# Fitting a minibinder to a Spirosoma plasmid stabilization protein

The chemical problem at this site is a mixed surface. Greasy methionine and leucine side chains share a set of helices and strands with hydroxyls, amides and charges. A binder has to cover nonpolar surface without stranding the polar groups away from water.

The target is a plasmid stabilization protein from Spirosoma, possibly one domain of it: MTVNNWELLYSDNFLEELAAIQQYVSQFSSVRARKLTSGIMSFTVNKIPLNPHAYVEYTIMKTPDAIYRRALYKHDYAIVYKIQMDSLLFLDVYHTSRNKDV

The starting design is an 80-residue minibinder: DVIAISGRDADGRPVPASRPPGLFEALFLRIFELRKAGRLAEAEEAREALERFYSRLREALGDQLEREYRAARREFEARQ

In silico complex, binder last:
Amino acid sequence: MTVNNWELLYSDNFLEELAAIQQYVSQFSSVRARKLTSGIMSFTVNKIPLNPHAYVEYTIMKTPDAIYRRALYKHDYAIVYKIQMDSLLFLDVYHTSRNKDV
Amino acid sequence: DVIAISGRDADGRPVPASRPPGLFEALFLRIFELRKAGRLAEAEEAREALERFYSRLREALGDQLEREYRAARREFEARQ
Repeated sequence: MTVNNWELLYSDNFLEELAAIQQYVSQFSSVRARKLTSGIMSFTVNKIPLNPHAYVEYTIMKTPDAIYRRALYKHDYAIVYKIQMDSLLFLDVYHTSRNKDV
Repeated sequence: DVIAISGRDADGRPVPASRPPGLFEALFLRIFELRKAGRLAEAEEAREALERFYSRLREALGDQLEREYRAARREFEARQ
């Protein structure tokens, strides 16, 4: 799928982590879980592709060209993606309160 | 390929909406705009790509986005 001249690619890990987040949140509120899932996906489709280089480097996977990025959705969820020549590859999503220095 | 928008800047150019469209709403809007411009082959390619994209999401996430997808699709079909 192409948005703003970027092909958007989603790794199995990204989708599995998103599903895990959704399942965890749904134990407390199905409405919040659906809104969260939709909001994260919309952020990857409608916002990140507008300027993918505007987000900070994902320093756990540091490279000379800083192609791994970490974007925050509403301060609470980090989305990790790789900038490729004509595509964005979404690699991971996690709740920031659960991330340690890994 | 601009998904877009409810306002304009001081120069009259579109800016991202203060309330951006929902995920599927924006994708269907792009298809609608291509059809309105007479770019029918591109509109059909975009529609097929959206269907494949939603199919992938449903495989991974189950029915979590089904209500939003169907609402957006219904609104799109009503505009035709």

All structures and binding changes here are computed, and none is measured. Each trial makes substitutions in the best design so far and is compared with it, and only improvements carry forward.

## Helices 2 and 3 and an early loop

Swapping leucine 57 to glutamate leaves the design a weaker predicted binder. Neither the starting design nor this helix 2 variant has a reliable placement on the target, so contacts cannot explain the difference. Leucine stays.

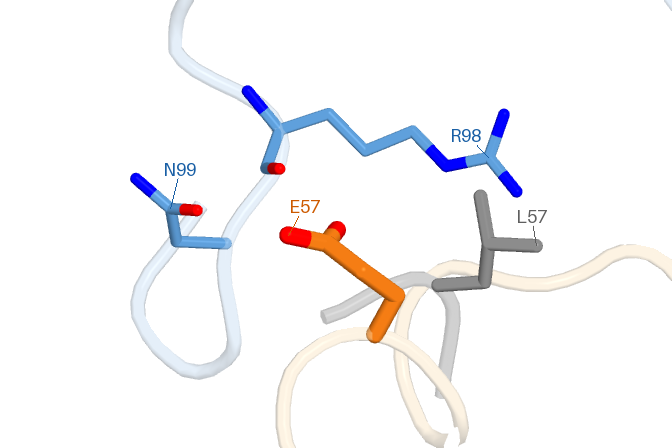
Leucine 57 to glutamate near target Arg98 and Asn99, with the old binder overlaid on the new pose, the old side chain gray, the new one orange and target residues blue. In every panel, a dashed line is a polar contact in that particular model; the text goes by what most predictions agree on, which may be fewer bonds.

The predicted outcome of proline 14 to leucine together with glutamine 64 to alanine is an improvement, and both carry forward. The binder now has a credible pose, with its Ala64 in helix 3 resting against target Gln22. Its Leu14, in a loop, makes no consistent contact. A small side chain at 64 may let the helices approach, but the loop change could also contribute.

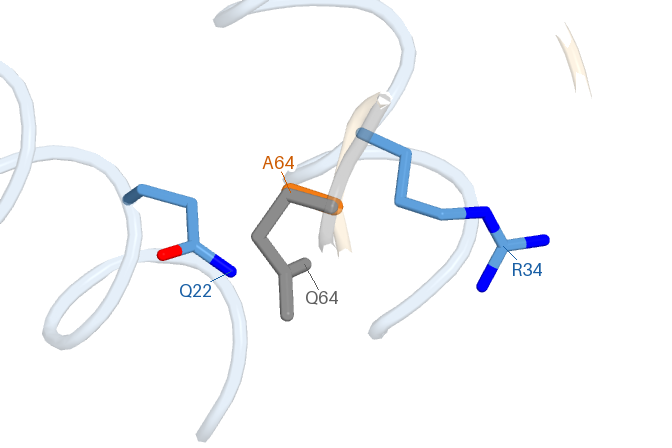
Glutamine 64 to alanine, with target Gln22 and Arg34.

Computed for leucine 65 to tyrosine: much weaker binding. The leucine, in helix 3, lies against target Thr37 and Ser38, whereas the tyrosine variant has no dependable pose. A long, rigid phenol probably fits poorly where two helices meet this closely.

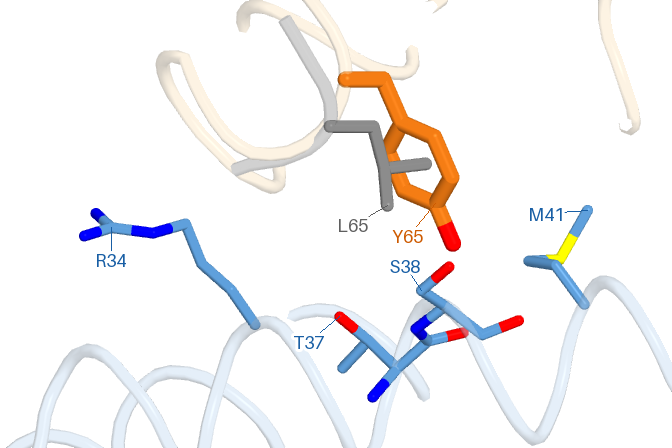
Leucine 65 to tyrosine, with target Arg34, Thr37, Ser38 and Met41.

Swap alanine 60 to methionine and alanine 64 to aspartate, and the binder ends up weaker in the prediction. The two methyl groups sit against target Leu15 and Gln22 respectively, and with the replacements the placement becomes uncertain. Added bulk at 60 or charge at 64 could be responsible.

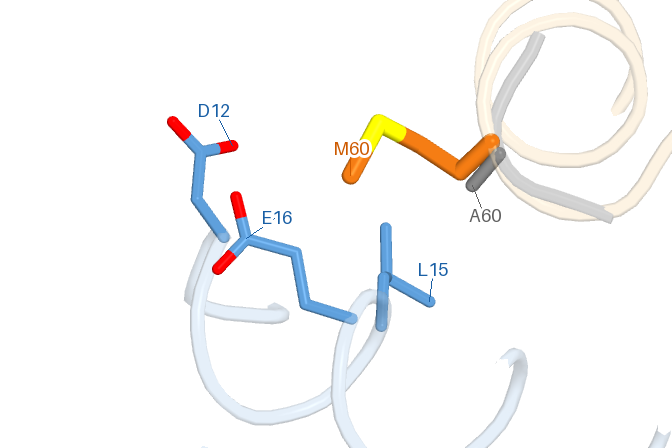
Alanine 60 to methionine, with target Asp12, Leu15 and Glu16.

## The surface around target Met41 and Asn46

With glycine 22 to lysine and arginine 30 to alanine installed, the binder is predicted to be inferior. Its loop residue Gly22 only grazes target Asn46, and its Arg30 in helix 1 only grazes target Thr2, yet the variant has no settled pose. Glycine permits backbone angles that lysine disfavors, so loop shape may matter, although losing the arginine could too.

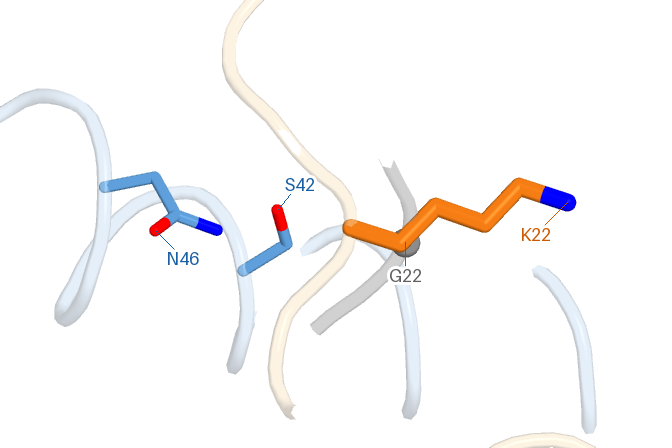
Glycine 22 to lysine, with target Ser42 and Asn46.

Swapping phenylalanine 53 to isoleucine leaves a far weaker binder in the model. From helix 2, the ring reaches target Met1, Tyr10 and Met41, while the isoleucine variant cannot be placed reliably. Aromatic rings pair well with methionine sulfur and with other rings, and a shorter, branched side chain probably cannot span this patch.

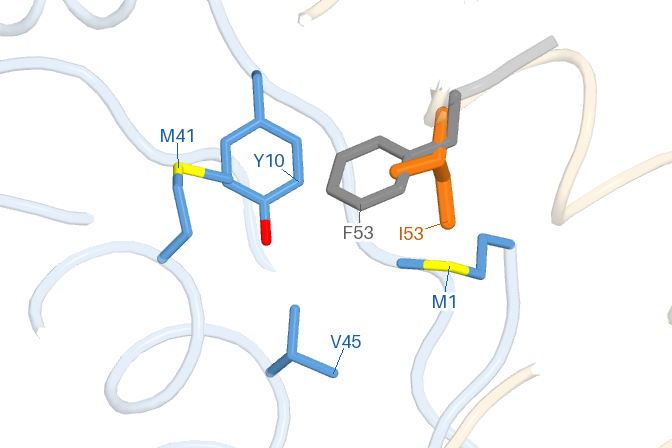
Phenylalanine 53 to isoleucine, overlaid on the earlier pose, with target Met1, Tyr10, Met41 and Val45.

The computed outcome of leucine 23 to glutamine is a large loss. This loop leucine covers target Met41, Ser42 and Val45, and glutamine leaves the docking unresolved. The two are similar in size, so the likely cost is putting a water-loving amide against a mostly nonpolar surface.

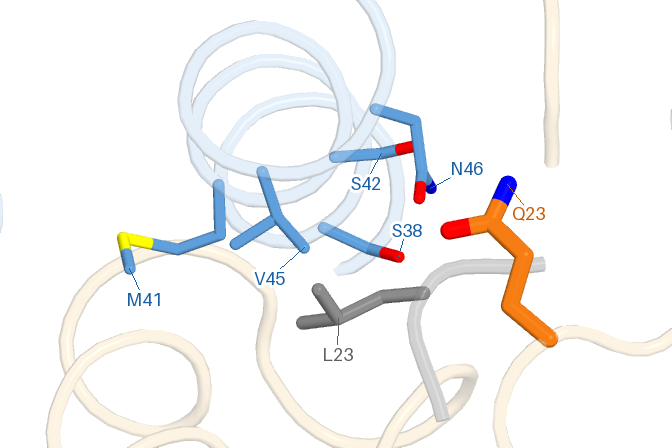
Leucine 23 to glutamine, overlaid on the earlier pose, with target Ser38, Met41, Ser42, Val45 and Asn46.

Predicted for alanine 26 to histidine: weaker binding. The alanine, in helix 1, just brushes target Asn46, and the histidine variant has no trustworthy pose. So light a contact explains little, though there may be too little room for a ring.

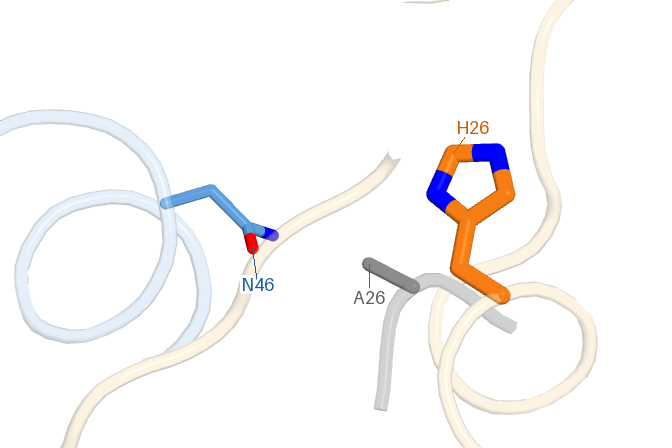
Alanine 26 to histidine, overlaid on the earlier pose, with target Asn46.

Swap leucine 57 to valine and glutamate 68 to glutamine, and the modelled binder ends up much weaker. Its Leu57 presses on target Met41, and its Glu68 in helix 3 hydrogen bonds to target Ser38. The variant has no clear placement. Valine has less reach and is a poorer helix former, while an amide accepts hydrogen bonds less strongly than a carboxylate. Either could account for the loss.

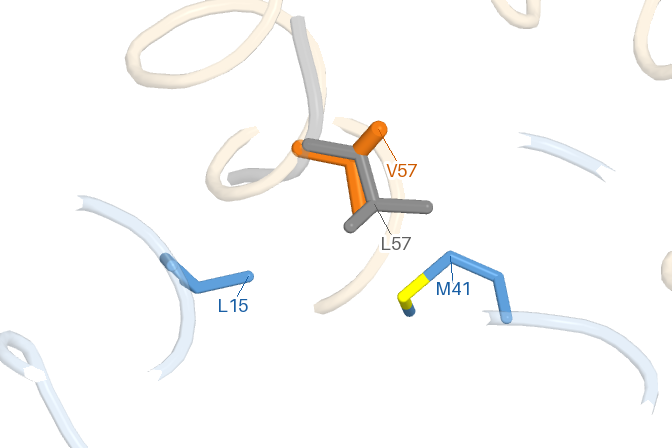
Leucine 57 to valine, with target Leu15 and Met41.

With leucine 65 to isoleucine installed, the binder is expected to be inferior. The fit against target Thr37 and Ser38 gives way to an uncertain pose. Isoleucine is about as large and greasy as leucine but branches next to the backbone. Together with the heavier penalty for tyrosine, this suggests a position that is particular about shape.

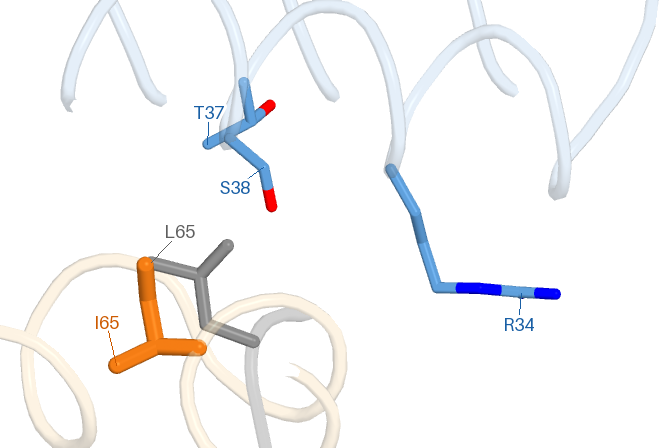
Leucine 65 to isoleucine, with target Arg34, Thr37 and Ser38.

Swapping leucine 23 to phenylalanine leaves a weaker predicted binder. Leucine's contacts with target Met41, Ser42 and Val45 are again replaced by an unreliable placement. The loss is milder than with glutamine, which would fit a spot that favors nonpolar groups but has limited space.

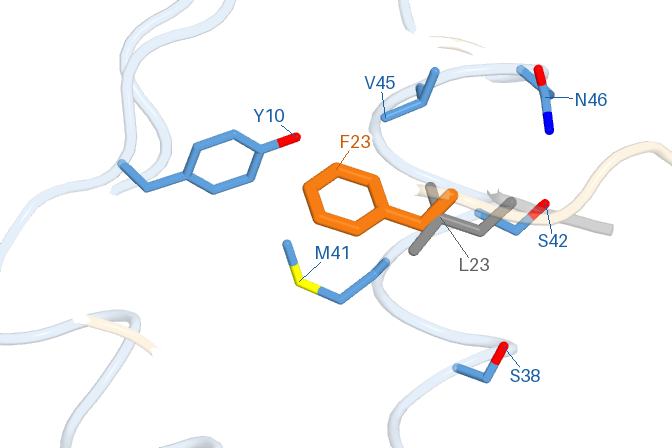
Leucine 23 to phenylalanine, with target Tyr10, Ser38, Met41, Ser42, Val45 and Asn46.

## The edge at target Asp12 and the binder's N-terminal region

The predicted outcome of arginine 56 to serine plus alanine 60 to isoleucine is a large loss. In helix 2, the binder's Arg56 forms a salt bridge with target Asp12 and shares target Leu15 with the binder's Ala60. The variant has no convincing pose. Serine cannot supply the charge and isoleucine may crowd the contact, but the trial does not separate these effects.

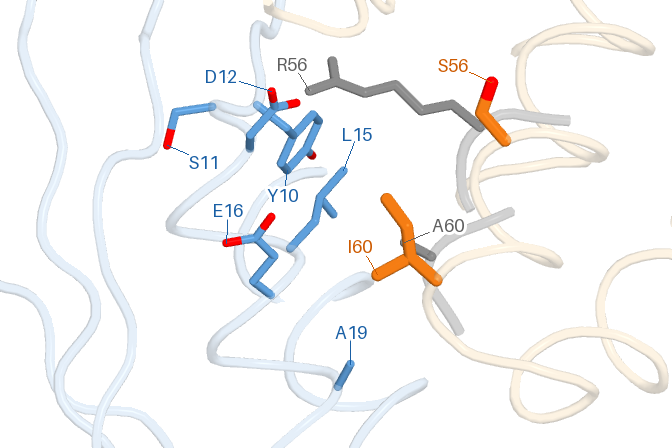
Arginine 56 to serine and alanine 60 to isoleucine, with target Tyr10, Ser11, Asp12, Leu15, Glu16 and Ala19.

Computed for glycine 7 to asparagine: much tighter binding, so this becomes the best design so far. Neither residue makes a lasting contact with the target from this loop, but the binder shifts its pose. The contacts do not explain the gain. Asparagine might restrict the loop or steady the binder's own fold.

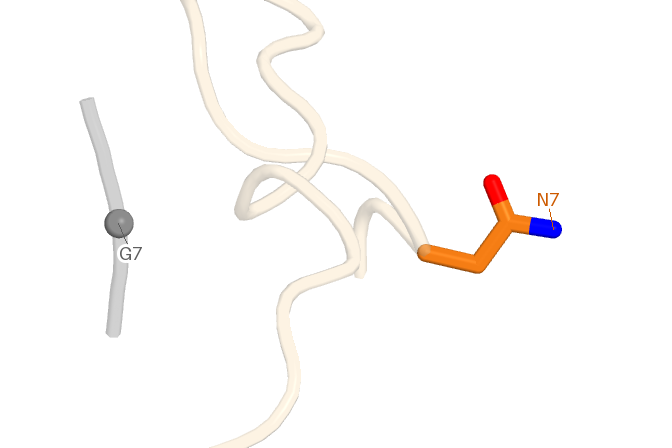
Glycine 7 to asparagine, with the old binder overlaid on the new pose and no target residue near enough to draw.

Swap arginine 56 to methionine and the binder ends up far weaker in the prediction, with no reliable pose. Methionine is long and flexible, and could in principle lie along target Leu15 as arginine does, but it cannot form the salt bridge to target Asp12. Because this substitution comes alone, it is good evidence that the charged tip matters.

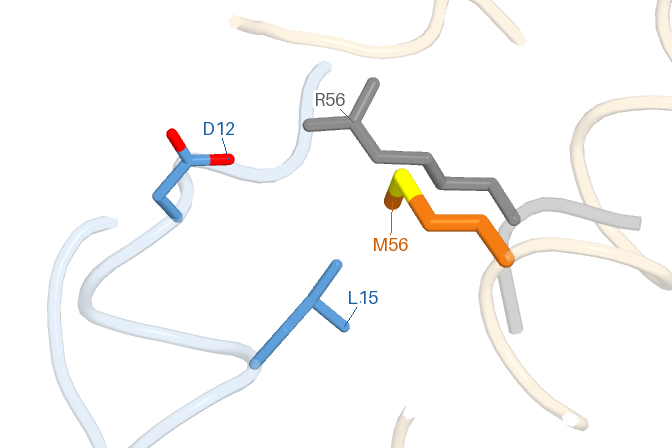
Arginine 56 to methionine, with target Asp12 and Leu15.

With leucine 27 to phenylalanine and arginine 56 to valine installed, the modelled binder is markedly inferior. Its Leu27, in helix 1, lightly touches target Val45, and its Arg56 engages target Asp12 and Leu15. The variant's placement is uncertain. Removing the salt bridge could be enough to explain this, so the trial says little about phenylalanine at 27.

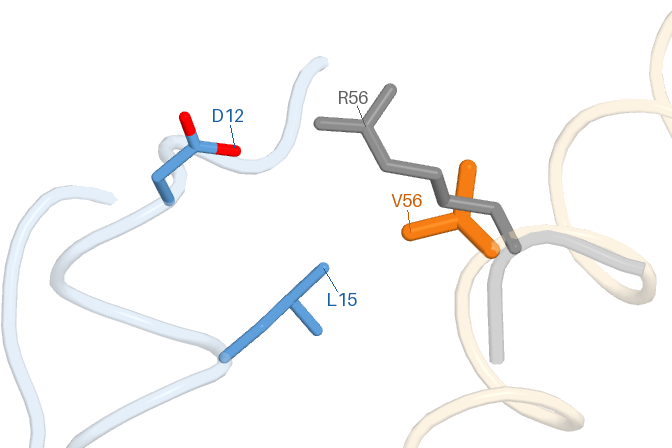
Arginine 56 to valine, overlaid on the earlier pose, with target Asp12 and Leu15.

## Along the target helix from Arg34 to Asn46

Swapping leucine 23 to proline and arginine 67 to glutamate leaves a stronger predicted binder, and both are kept. Proline retains leucine's contacts with target Met41 and Ser42 but gives up target Val45. The pose shifts, and the backbone of binder Pro21 gains a hydrogen bond to target Ser42. A compact, nonpolar ring may suit this space while stiffening the loop.

In helix 3, the binder's Arg67 sits near the like charge of target Arg34, whereas Glu67 has no persistent target contact. Any benefit there probably comes from relieving repulsion, since no salt bridge appears. Neither substitution can be credited alone.

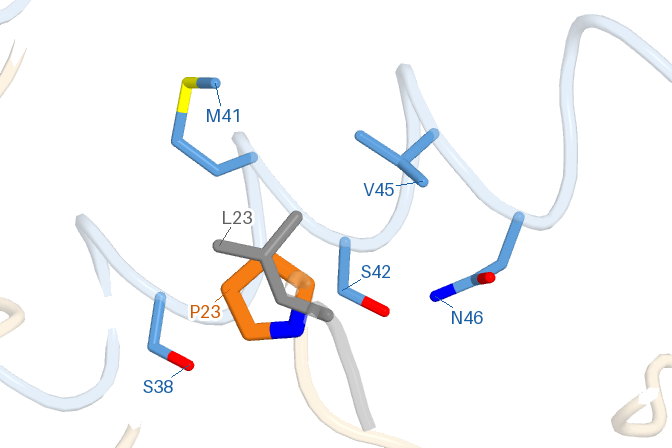
Leucine 23 to proline, with target Ser38, Met41, Ser42, Val45 and Asn46.

The computed outcome of glutamate 68 to aspartate is an improvement, and it carries forward. Both carboxylates hydrogen bond to target Ser38, and with aspartate the binder's Ala64 also settles against target Thr37. Making the same bond with a side chain one carbon shorter may draw helix 3 closer.

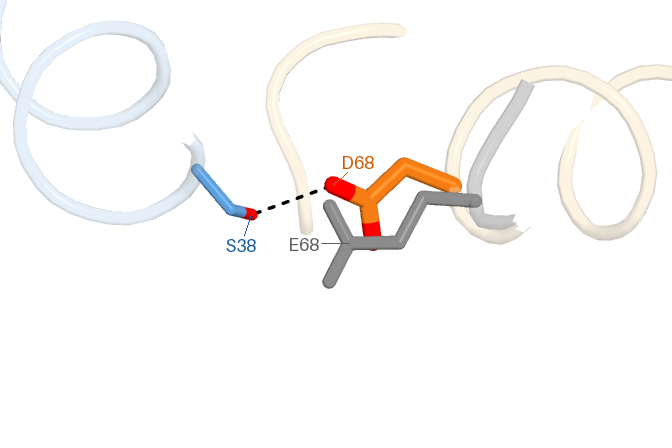
Glutamate 68 to aspartate, with target Ser38.

Predicted for alanine 26 to methionine with alanine 64 to lysine: much weaker binding. Like alanine, methionine only skims target Asn46. Lysine keeps the contact with target Thr37 and adds target Gln22 and Arg34, and the pose moves. Binder Asn7 gains a hydrogen bond to the backbone of target Val45, and binder Arg8 meets target Asn5, but binder Asp1 ends up near the like charge of target Asp12.

The added contacts do not pay off. Lysine may wedge the helices apart while bringing a positive charge toward the target's arginine, though the methionine could share the blame.

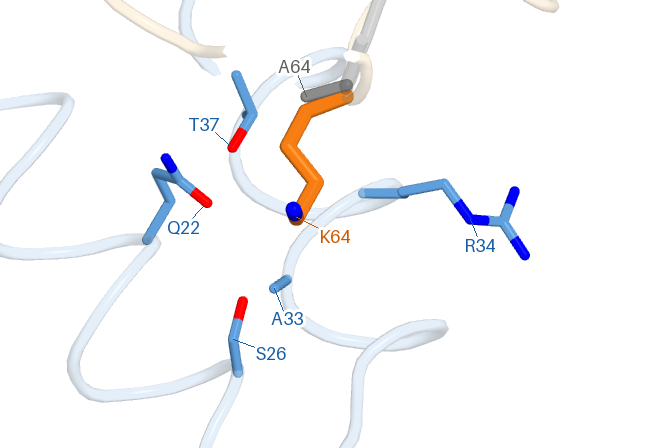
Alanine 64 to lysine, with target Gln22, Ser26, Ala33, Arg34 and Thr37.

Swap proline 23 to serine and alanine 64 to glutamine, and the binder ends up much weaker in the model. Serine touches target Val45 in place of Met41 and Ser42, and glutamine touches target Gln22 in place of Thr37. As the pose shifts, the backbone hydrogen bonds from binder Pro21 to target Ser42 and from binder Leu61 to target Gln22 disappear. Binder Leu27 leaves target Val45, and binder Asp1 again approaches target Asp12. A polar, more flexible residue at 23 and a longer one at 64 could each unseat the binder.

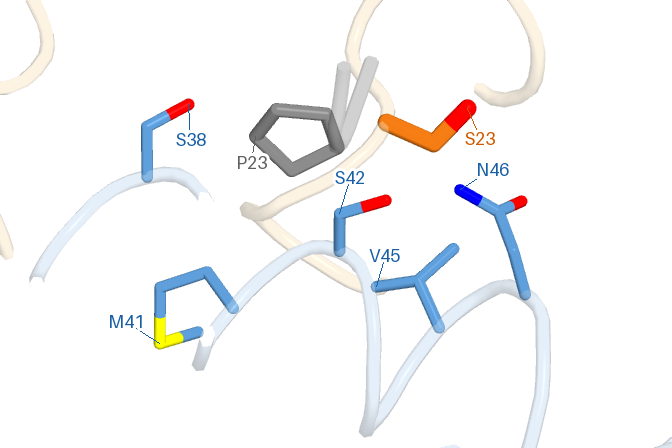
Proline 23 to serine, with target Ser38, Met41, Ser42, Val45 and Asn46.

## What this target wants from a binder

The best design overall carries Asn7, Leu14, Pro23, Ala64, Glu67 and Asp68. It has a confidently modelled interface and is predicted to bind far better than the start: DVIAISNRDADGRLVPASRPPGPFEALFLRIFELRKAGRLAEAEEAREALERFYSRLREALGDALEEDYRAARREFEARQ

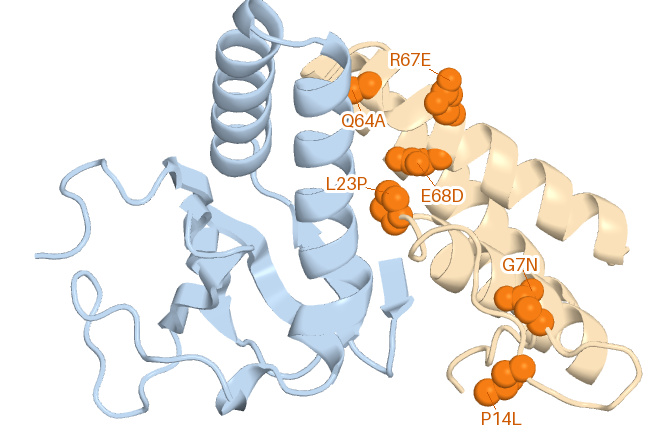
The whole final complex, with the target pale blue, the binder pale orange and side chains that differ from the start as orange spheres.

The predictions favor a closely fitted nonpolar center. That means an aromatic ring at binder position 53 against target Met1 and Tyr10, leucine at 57 against target Met41, and leucine at 65 against target Thr37 and Ser38. Binder Leu27 and Leu50 add cover on target Met1, and binder Leu61 spans target Leu18, Ala19 and Thr37, although none of these three is tested alone.

Around that center, the predictions favor arginine at 56 to pair with target Asp12 and a short carboxylate at 68 for target Ser38. The binder's Pro21, Gly22 and Pro23 form a compact loop with backbone hydrogen bonds to target Ser42 and Asn46. Alanine is preferred at 26, 60 and 64, though the evidence at 60 and 64 comes from paired substitutions. Asparagine at 7 helps without a steady contact.

The predictions argue against polar or bulky side chains at 23, branching next to the backbone at 53 and 65, a large ring at 65 and a neutral residue at 56. More tentatively, they also disfavor positive charge near target Arg34 and negative charge near target Asp12.